# Nanobody design against a Saprospiraceae host attachment protein

Target, host attachment protein from a Saprospiraceae bacterium: MEKKAGVWIDKKKAQLVTFSGENVNIKILESGIETFHPKGGTRSKDVFGPVITVKEKTYLEKEKRQHKKFFEEIFTAIKSMDYLVIMGPALMKKELAKFIDNVNGPKPELLDVQSADSMTENQIVAEIKKAFRHF

Starting nanobody, numbered sequentially like the target: QVQLQESGGGLVQPGGSLRLSCAASGRIPRNSRYSWFRQAPGKEREFVATALKRPGYIFYADSVQGRFTVSRDNAKNTVYLQMNSLKPEDTAVYYCAIRDLLSDSPDYTYWGQGTQVTVSS

Predicted starting complex, target first:
């Protein structure tokens, strides 16, 4: 029996749905990603000066590492599956898809990446089931 | 830029068989999904089958299930559609299409020009 997984993901969390025979298993992973926006209340033209540039570069590197850690945790939970569908409201679904595409070794085959707003647990399960029936 | 070229269409008697090919060239997206569609005169284009990299997961439209077989040669960037037990209802222009799974659009981005399949006695 082929093993199927679906992931609904945004910047705050991922909801992982796996199918094992008749059982549906749901796991929620918090991203731990911090949102940082340099304060531009004065609209300074020197926001990107040498000191601000170093601070911004450090923040971008931290965010990149947080995204990688989040995606690694997701992959660990689904790496044994045969097929994968990814959903979400924004860019995280495609970033996760790119991350998984770059993983070497055994991994599920990505069937689809779909736009999906926030949903209840039951709605997520239904949408993932629908995705595995349609292309 | 991706180019798709279908071939293998033709005229066949009911119960007969045809094998279609779709060769892809150009800058093929890494996360590509290949699919076959068909369009009969006066009808909307309909899904026929999709081929994935893994050989064990293939979707077929109910109308062709058990009669059509899809295969994919990843090294040649080519998808095949083996059509057996053909019926007059299978008469259509058959299209190959590729969807880039990482595109913003849910639609197939690249389409071939199609190959005519006619099932008639």
């Amino acid at each position: 029996m082929e093993k199927k997984a679906g992931v609904w993901i945004d910047k705050k969390k991922a909801q992982l749905v796996t199918f094992s025979g008749e059982n549906v298993n749901i796991k929620i992973l918090e991203s731990g990603i911090e949102t940082f926006h340099p304060k531009g209340g004065t609209r300074s033209k020197d926001v990107f000066g040498p000191v601000i540039t170093v601070k911004e570069k450090t923040y971008l590197e931290k965010e990149k590492r947080q995204h990688k850690k989040f995606f690694e945790e997701i992959f660990t939970a689904i790496k044994s599956m045969d097929y994968l569908v990814i959903m979400g409201p924004a860019l995280m679904k495609k970033e996760l898809a790119k991350f998984i595409d770059n993983v070497n070794g055994p991994k599920p085959e990505l069937l689809d990446v779909q736009s999906a707003d926030s949903m209840t647990e039951n709605q997520i399960v239904a949408e993932i089931k629908k995705a595995f029936r349609h292309f | 830029q991706v180019q798709l070229q279908e071939s293998g269409g033709g005229l066949v008697q009911p119960g007969g068989s045809l094998r279609l090919s779709c060769a892809a060239s150009g800058r093929i997206p890494r996360n590509s999904r290949y699919s076959w569609f068909r369009q009969a005169p006066g009808k909307e284009r309909e899904f026929v089958a999709t081929a994935l990299k893994r050989p064990g997961y293939i979707f077929y439209a109910d109308s062709v299930q058990g009669r059509f077989t899809v295969s994919r040669d990843n090294a040649k960037n080519t998808v095949y559609l083996q059509m057996n037990s053909l019926k007059p209802e299978d008469t259509a222009v058959y299209y190959c299409a590729i969807r880039d799974l990482l595109s913003d659009s849910p639609d197939y981005t690249y389409w071939g020009q199609g190959t005519q399949v006619t099932v008639s006695s």

All structures and outcomes here are computed, not measured, so real binding may differ.

## 1. R33I/R99M

The binder's Arg33 (CDR1) hydrogen-bonds to the target's Leu111 backbone and contacts Phe135. Its Arg99 (CDR3) forms a salt bridge with target Asp112 and a hydrogen bond to the Val113 backbone. Replacing both brings a large predicted loss, with no reliable binding pose. Neither new side chain can make those bonds, a likely cause, though the edits' shares cannot be separated.

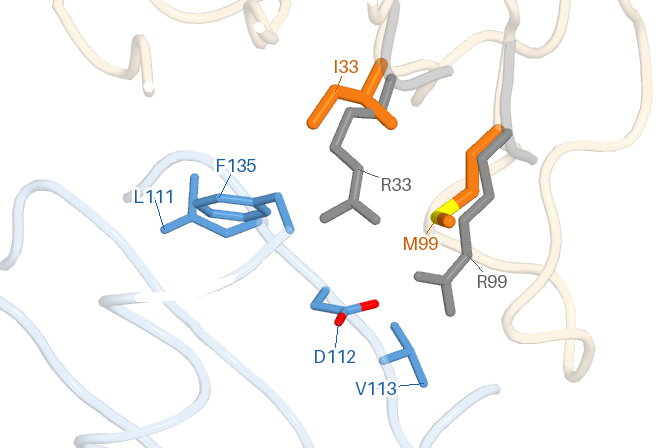
R33I/R99M laid onto the earlier pose near Leu111, Asp112, Val113 and Phe135, with old side chains gray, new ones orange and target residues blue. Only one of the repeated predictions is pictured each time, with dashes for its possible hydrogen bonds; a bond that most other predictions lack is treated as absent in the text.

## 2. T50A/L102R

Binder Thr50 (CDR2) touches target Phe135, and Leu102 (CDR3) rests on the target's helical Ala97 and Lys98. The predicted loss is large, and the variant cannot be placed with confidence. Arginine may be repelled by the helix's lysines, or alanine may leave a gap.

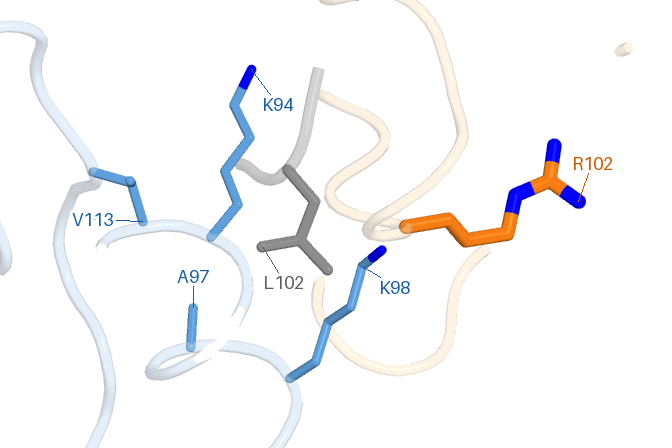
L102R laid onto the earlier pose near target Lys94, Ala97, Lys98 and Val113.

## 3. L52F/Y57R

In CDR2, Leu52 contacts target Leu111. Tyr57 lies against target Lys4, Tyr83, Leu111 and Phe135, with hydrogen bonds to Tyr83 and Phe132. The pair yields a predicted gain, and both edits are kept.

Phe52 spreads across target Glu109, Leu111 and Phe135, while Arg57 only grazes Phe135. Binder Pro55 now bonds to Tyr83 and Ile58 to Phe135, as Thr50 and Phe59 shed some contacts. The benefit may come from the larger ring, the rearranged loop or both.

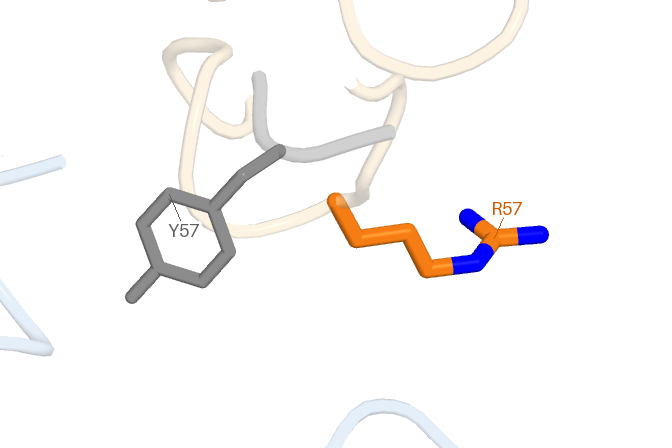
Y57R with the old binder laid onto the new pose, and no target residue close enough to draw.

## 4. L101G

The binder's Leu101, in CDR3, sits against target Leu110. Glycine here causes a large predicted loss, leaving no dependable pose. It probably both removes a hydrophobic contact and loosens the loop.

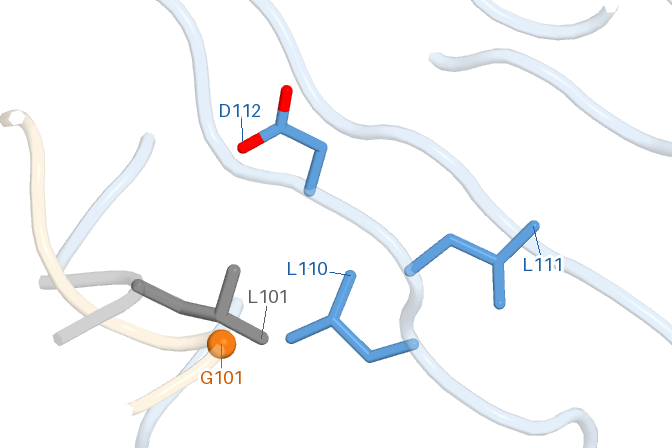
L101G beside target Leu110, Leu111 and Asp112.

## 5. G56I

Gly56 in CDR2 just brushes target Glu2. The outcome is a predicted loss. Ile56 reaches target Tyr83, but binder Arg54 and Pro55 lose their packing and hydrogen bond there, and Arg30 stops packing against target Asp101. A branched residue may distort a turn that glycine accommodates.

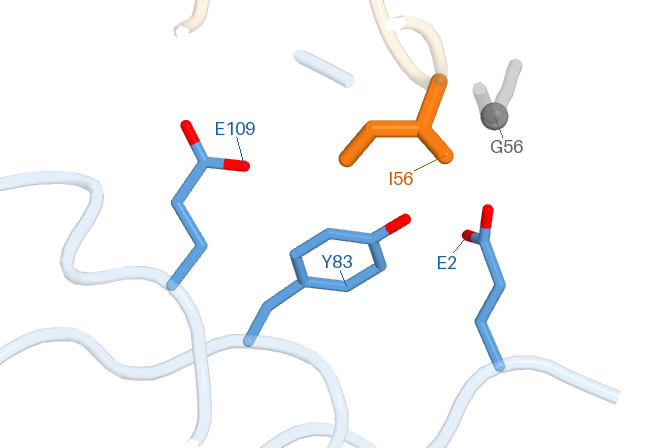
G56I beside target Glu2, Tyr83 and Glu109.

## 6. L101F

Binder Leu101 contacts only target Leu110. Phenylalanine gives a predicted gain and joins the best design so far. Its ring extends along target Leu110, Leu111, Asp112 and Val113. With the glycine result, this suggests that the largely hydrophobic stretch rewards a broad nonpolar side chain.

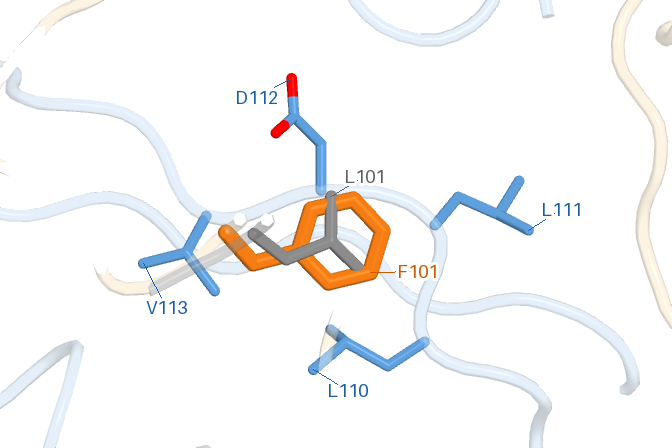
L101F beside target Leu110, Leu111, Asp112 and Val113.

## 7. N31L/R54K

Asn31 (CDR1) touches target Asp101. Arg54 (CDR2) forms a salt bridge with target Asp82, packs against Asp82 and Tyr83, and makes hydrogen bonds to the Asp82 backbone and Glu109. A predicted gain follows, and both edits carry forward.

Leu31 covers the target helix at Ala97, Lys98 and Asp101. Lys54 gives up the salt bridge but keeps the hydrogen bonds and adds one to Tyr83. Either change could account for the gain.

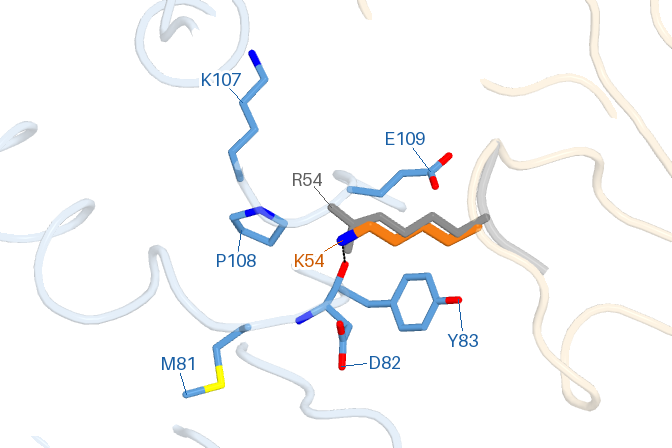
R54K among target Asp82, Tyr83, Lys107 and Glu109.

## 8. R33I

Binder Arg33 now forms a salt bridge with target Asp112, alongside its Leu111 hydrogen bond and Phe135 contact. This edit alone produces a large predicted loss. Ile33 scarcely reaches target Leu110 and Leu111, and several CDR2 contacts disappear. The position seems to need arginine's reach, charge and hydrogen bonding.

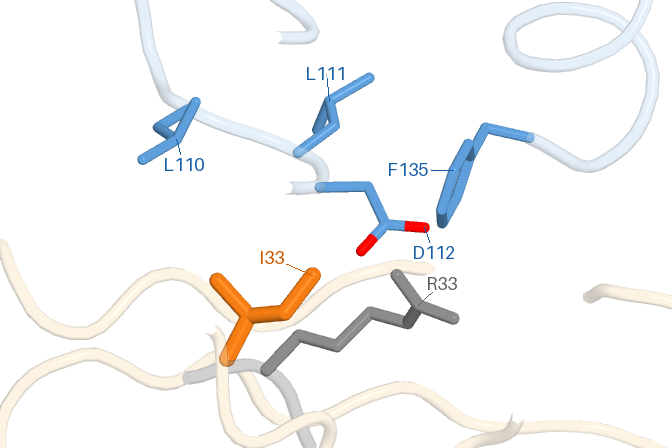
R33I beside target Leu110, Leu111, Asp112 and Phe135.

## 9. R30H/F101V

Arg30 (CDR1) forms a salt bridge with target Asp101, while the binder's Phe101 spans target Leu110 to Val113. Together the edits give a predicted loss. His30 offers a hydrogen bond in place of the salt bridge, Val101 misses Leu110 and Leu111, and binder Leu31 loses Ala97 and Lys98. Weaker charge pairing and reduced coverage may both contribute.

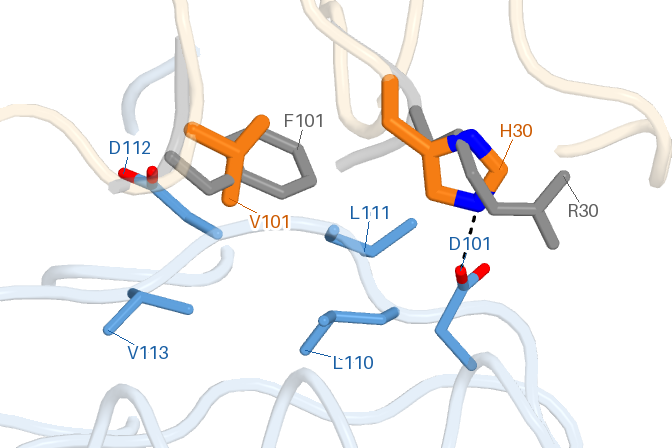
R30H/F101V beside target Asp101 and Leu110 to Val113.

## 10. R30W/F59Y

Binder Arg30 pairs with target Asp101, and Phe59 (CDR2) nestles against target Tyr83, Leu111 and Phe135. This variant registers a predicted loss. Trp30 touches and hydrogen-bonds to Asp101 but lacks a charge, and Tyr59 only skims Tyr83. The missing salt bridge could be responsible, as could a hydroxyl entering a nonpolar patch.

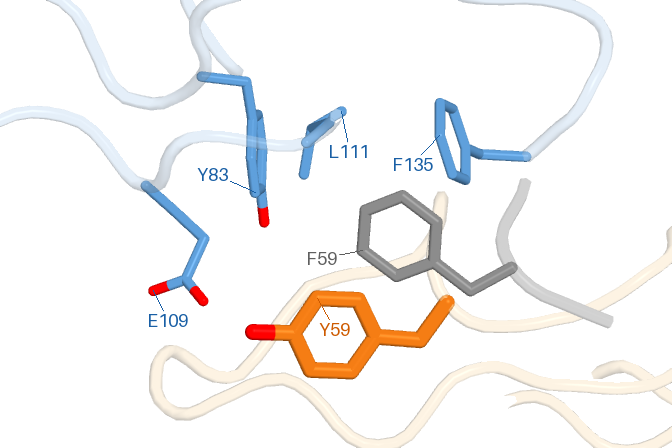
F59Y beside target Tyr83, Glu109, Leu111 and Phe135.

## 11. K53L

Lys53 in CDR2 hydrogen-bonds through its backbone to target Glu109. Leucine leads to a predicted loss. It makes no lasting contact, binder Lys54 also loses Glu109, and Arg33 loses its salt bridge, although Arg57 gains one with target Glu2. Since leucine has the same backbone, the lysine side chain may help position the loop near the acidic Glu109.

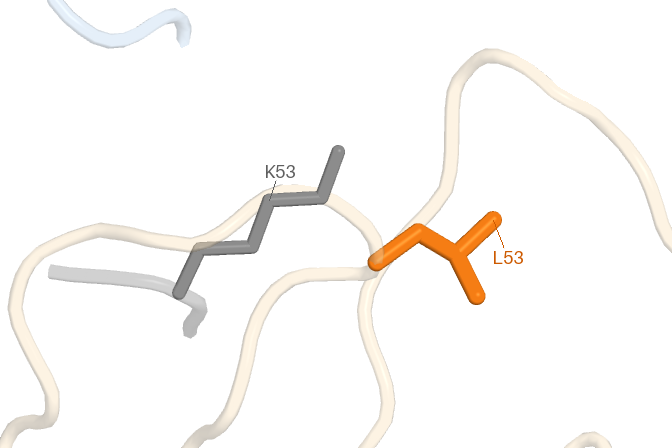
K53L with the old binder laid onto the new pose, and no target residue close enough to draw.

## 12. R57K

Binder Arg57 has no persistent contact with the target. Lysine brings a predicted gain and is retained. It makes no persistent contact either, so the contacts do not explain the result.

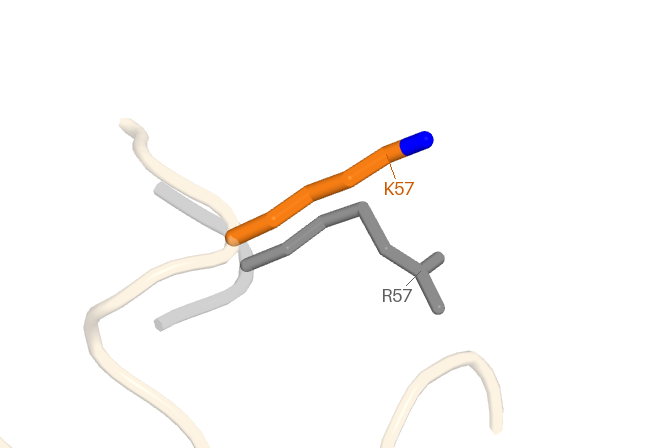
R57K, with no target residue close enough to draw.

## 13. L31H

Binder Leu31 lies on target Ala97, Lys98 and Asp101. The result is a large predicted loss. His31 keeps Lys98 and Asp101 but misses Ala97, and binder Arg30, Phe59 and Arg99 each lose some packing. A polar ring probably fits the alanine and the lysine's hydrocarbon stem less well than leucine does.

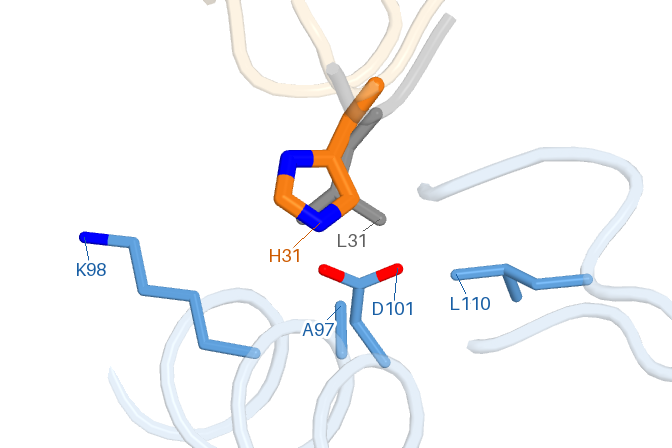
L31H beside target Ala97, Lys98, Asp101 and Leu110.

## 14. K53H/F101Q

Binder Lys53 touches and hydrogen-bonds to target Glu109, and Phe101 covers target Leu110 to Val113. Changing both incurs a large predicted loss, and no credible pose emerges. Glutamine may be too polar for that stretch, and histidine largely lacks lysine's charge, so either could contribute.

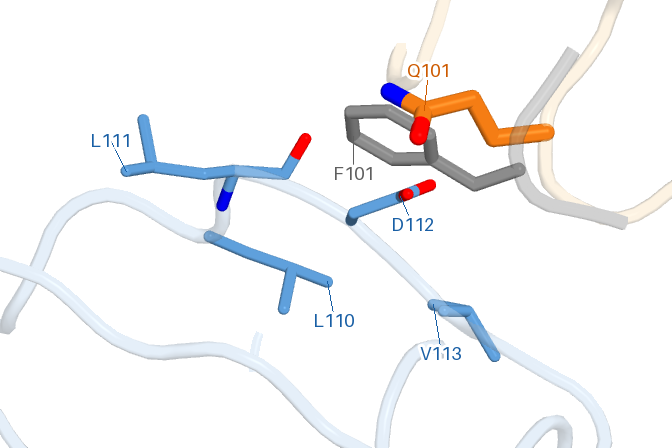
F101Q beside target Leu110, Leu111, Asp112 and Val113.

## 15. R99Y

Binder Arg99 packs against target Asp112, pairs with its charge and bonds to the Val113 backbone. Tyrosine shows a predicted loss. It makes only glancing contact with those residues, suggesting that bulk cannot replace arginine's polar interactions.

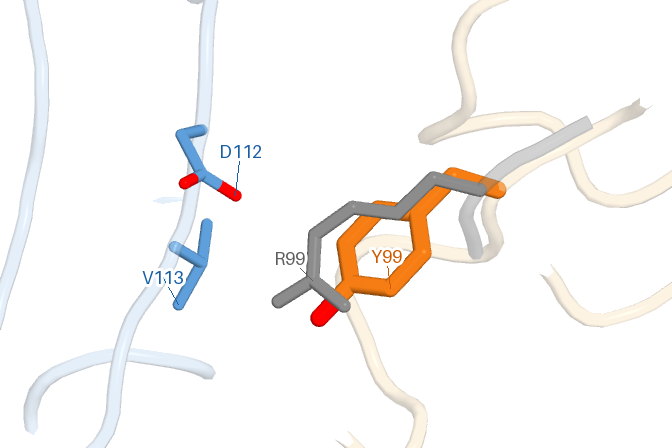
R99Y beside target Asp112 and Val113.

## 16. R99G

The same Arg99, bonded to target Asp112 and Val113, becomes glycine. Here the predicted loss is large. Gly99 has no stable contact, and binder Arg33 and Phe59 slip off target Phe135. Glycine forfeits the same bonds as tyrosine and may also leave CDR3 less supported.

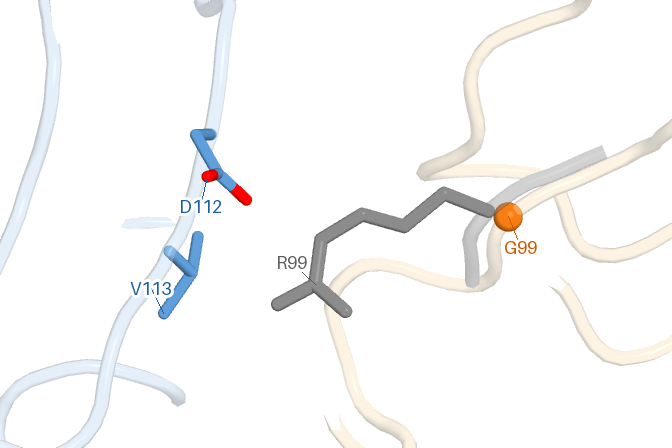
R99G beside target Asp112 and Val113.

## The final design and what the target wants

The best design is variant 12, which differs from the start by N31L/L52F/R54K/Y57K/L101F. It shows a large predicted gain over the start and a confidently modelled interface.

Final sequence: QVQLQESGGGLVQPGGSLRLSCAASGRIPRLSRYSWFRQAPGKEREFVATAFKKPGKIFYADSVQGRFTVSRDNAKNTVYLQMNSLKPEDTAVYYCAIRDFLSDSPDYTYWGQGTQVTVSS

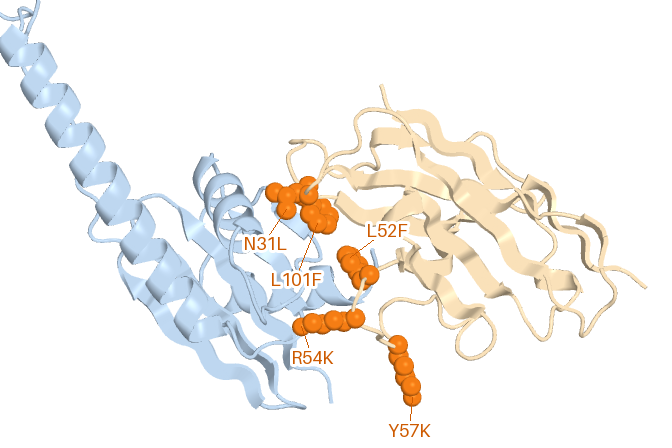
The final complex, with the target pale blue, the binder pale orange and side chains that differ from the start as orange spheres.

The predictions favor arginine at binder positions 33 and 99, pairing with target Asp112 and bonding to the neighboring backbone. They also favor phenylalanine at 101 along target Leu110 to Val113, leucine at 31 on the helix, and lysine at 53 beside Glu109. Arg30 against target Asp101, and Phe52 and Phe59 around target Leu111, look useful, but were changed only in paired edits.

The predictions argue against replacing Arg33 or Arg99 with uncharged residues, removing the side chain at 101, placing histidine at 31, or putting a branched residue in place of Gly56.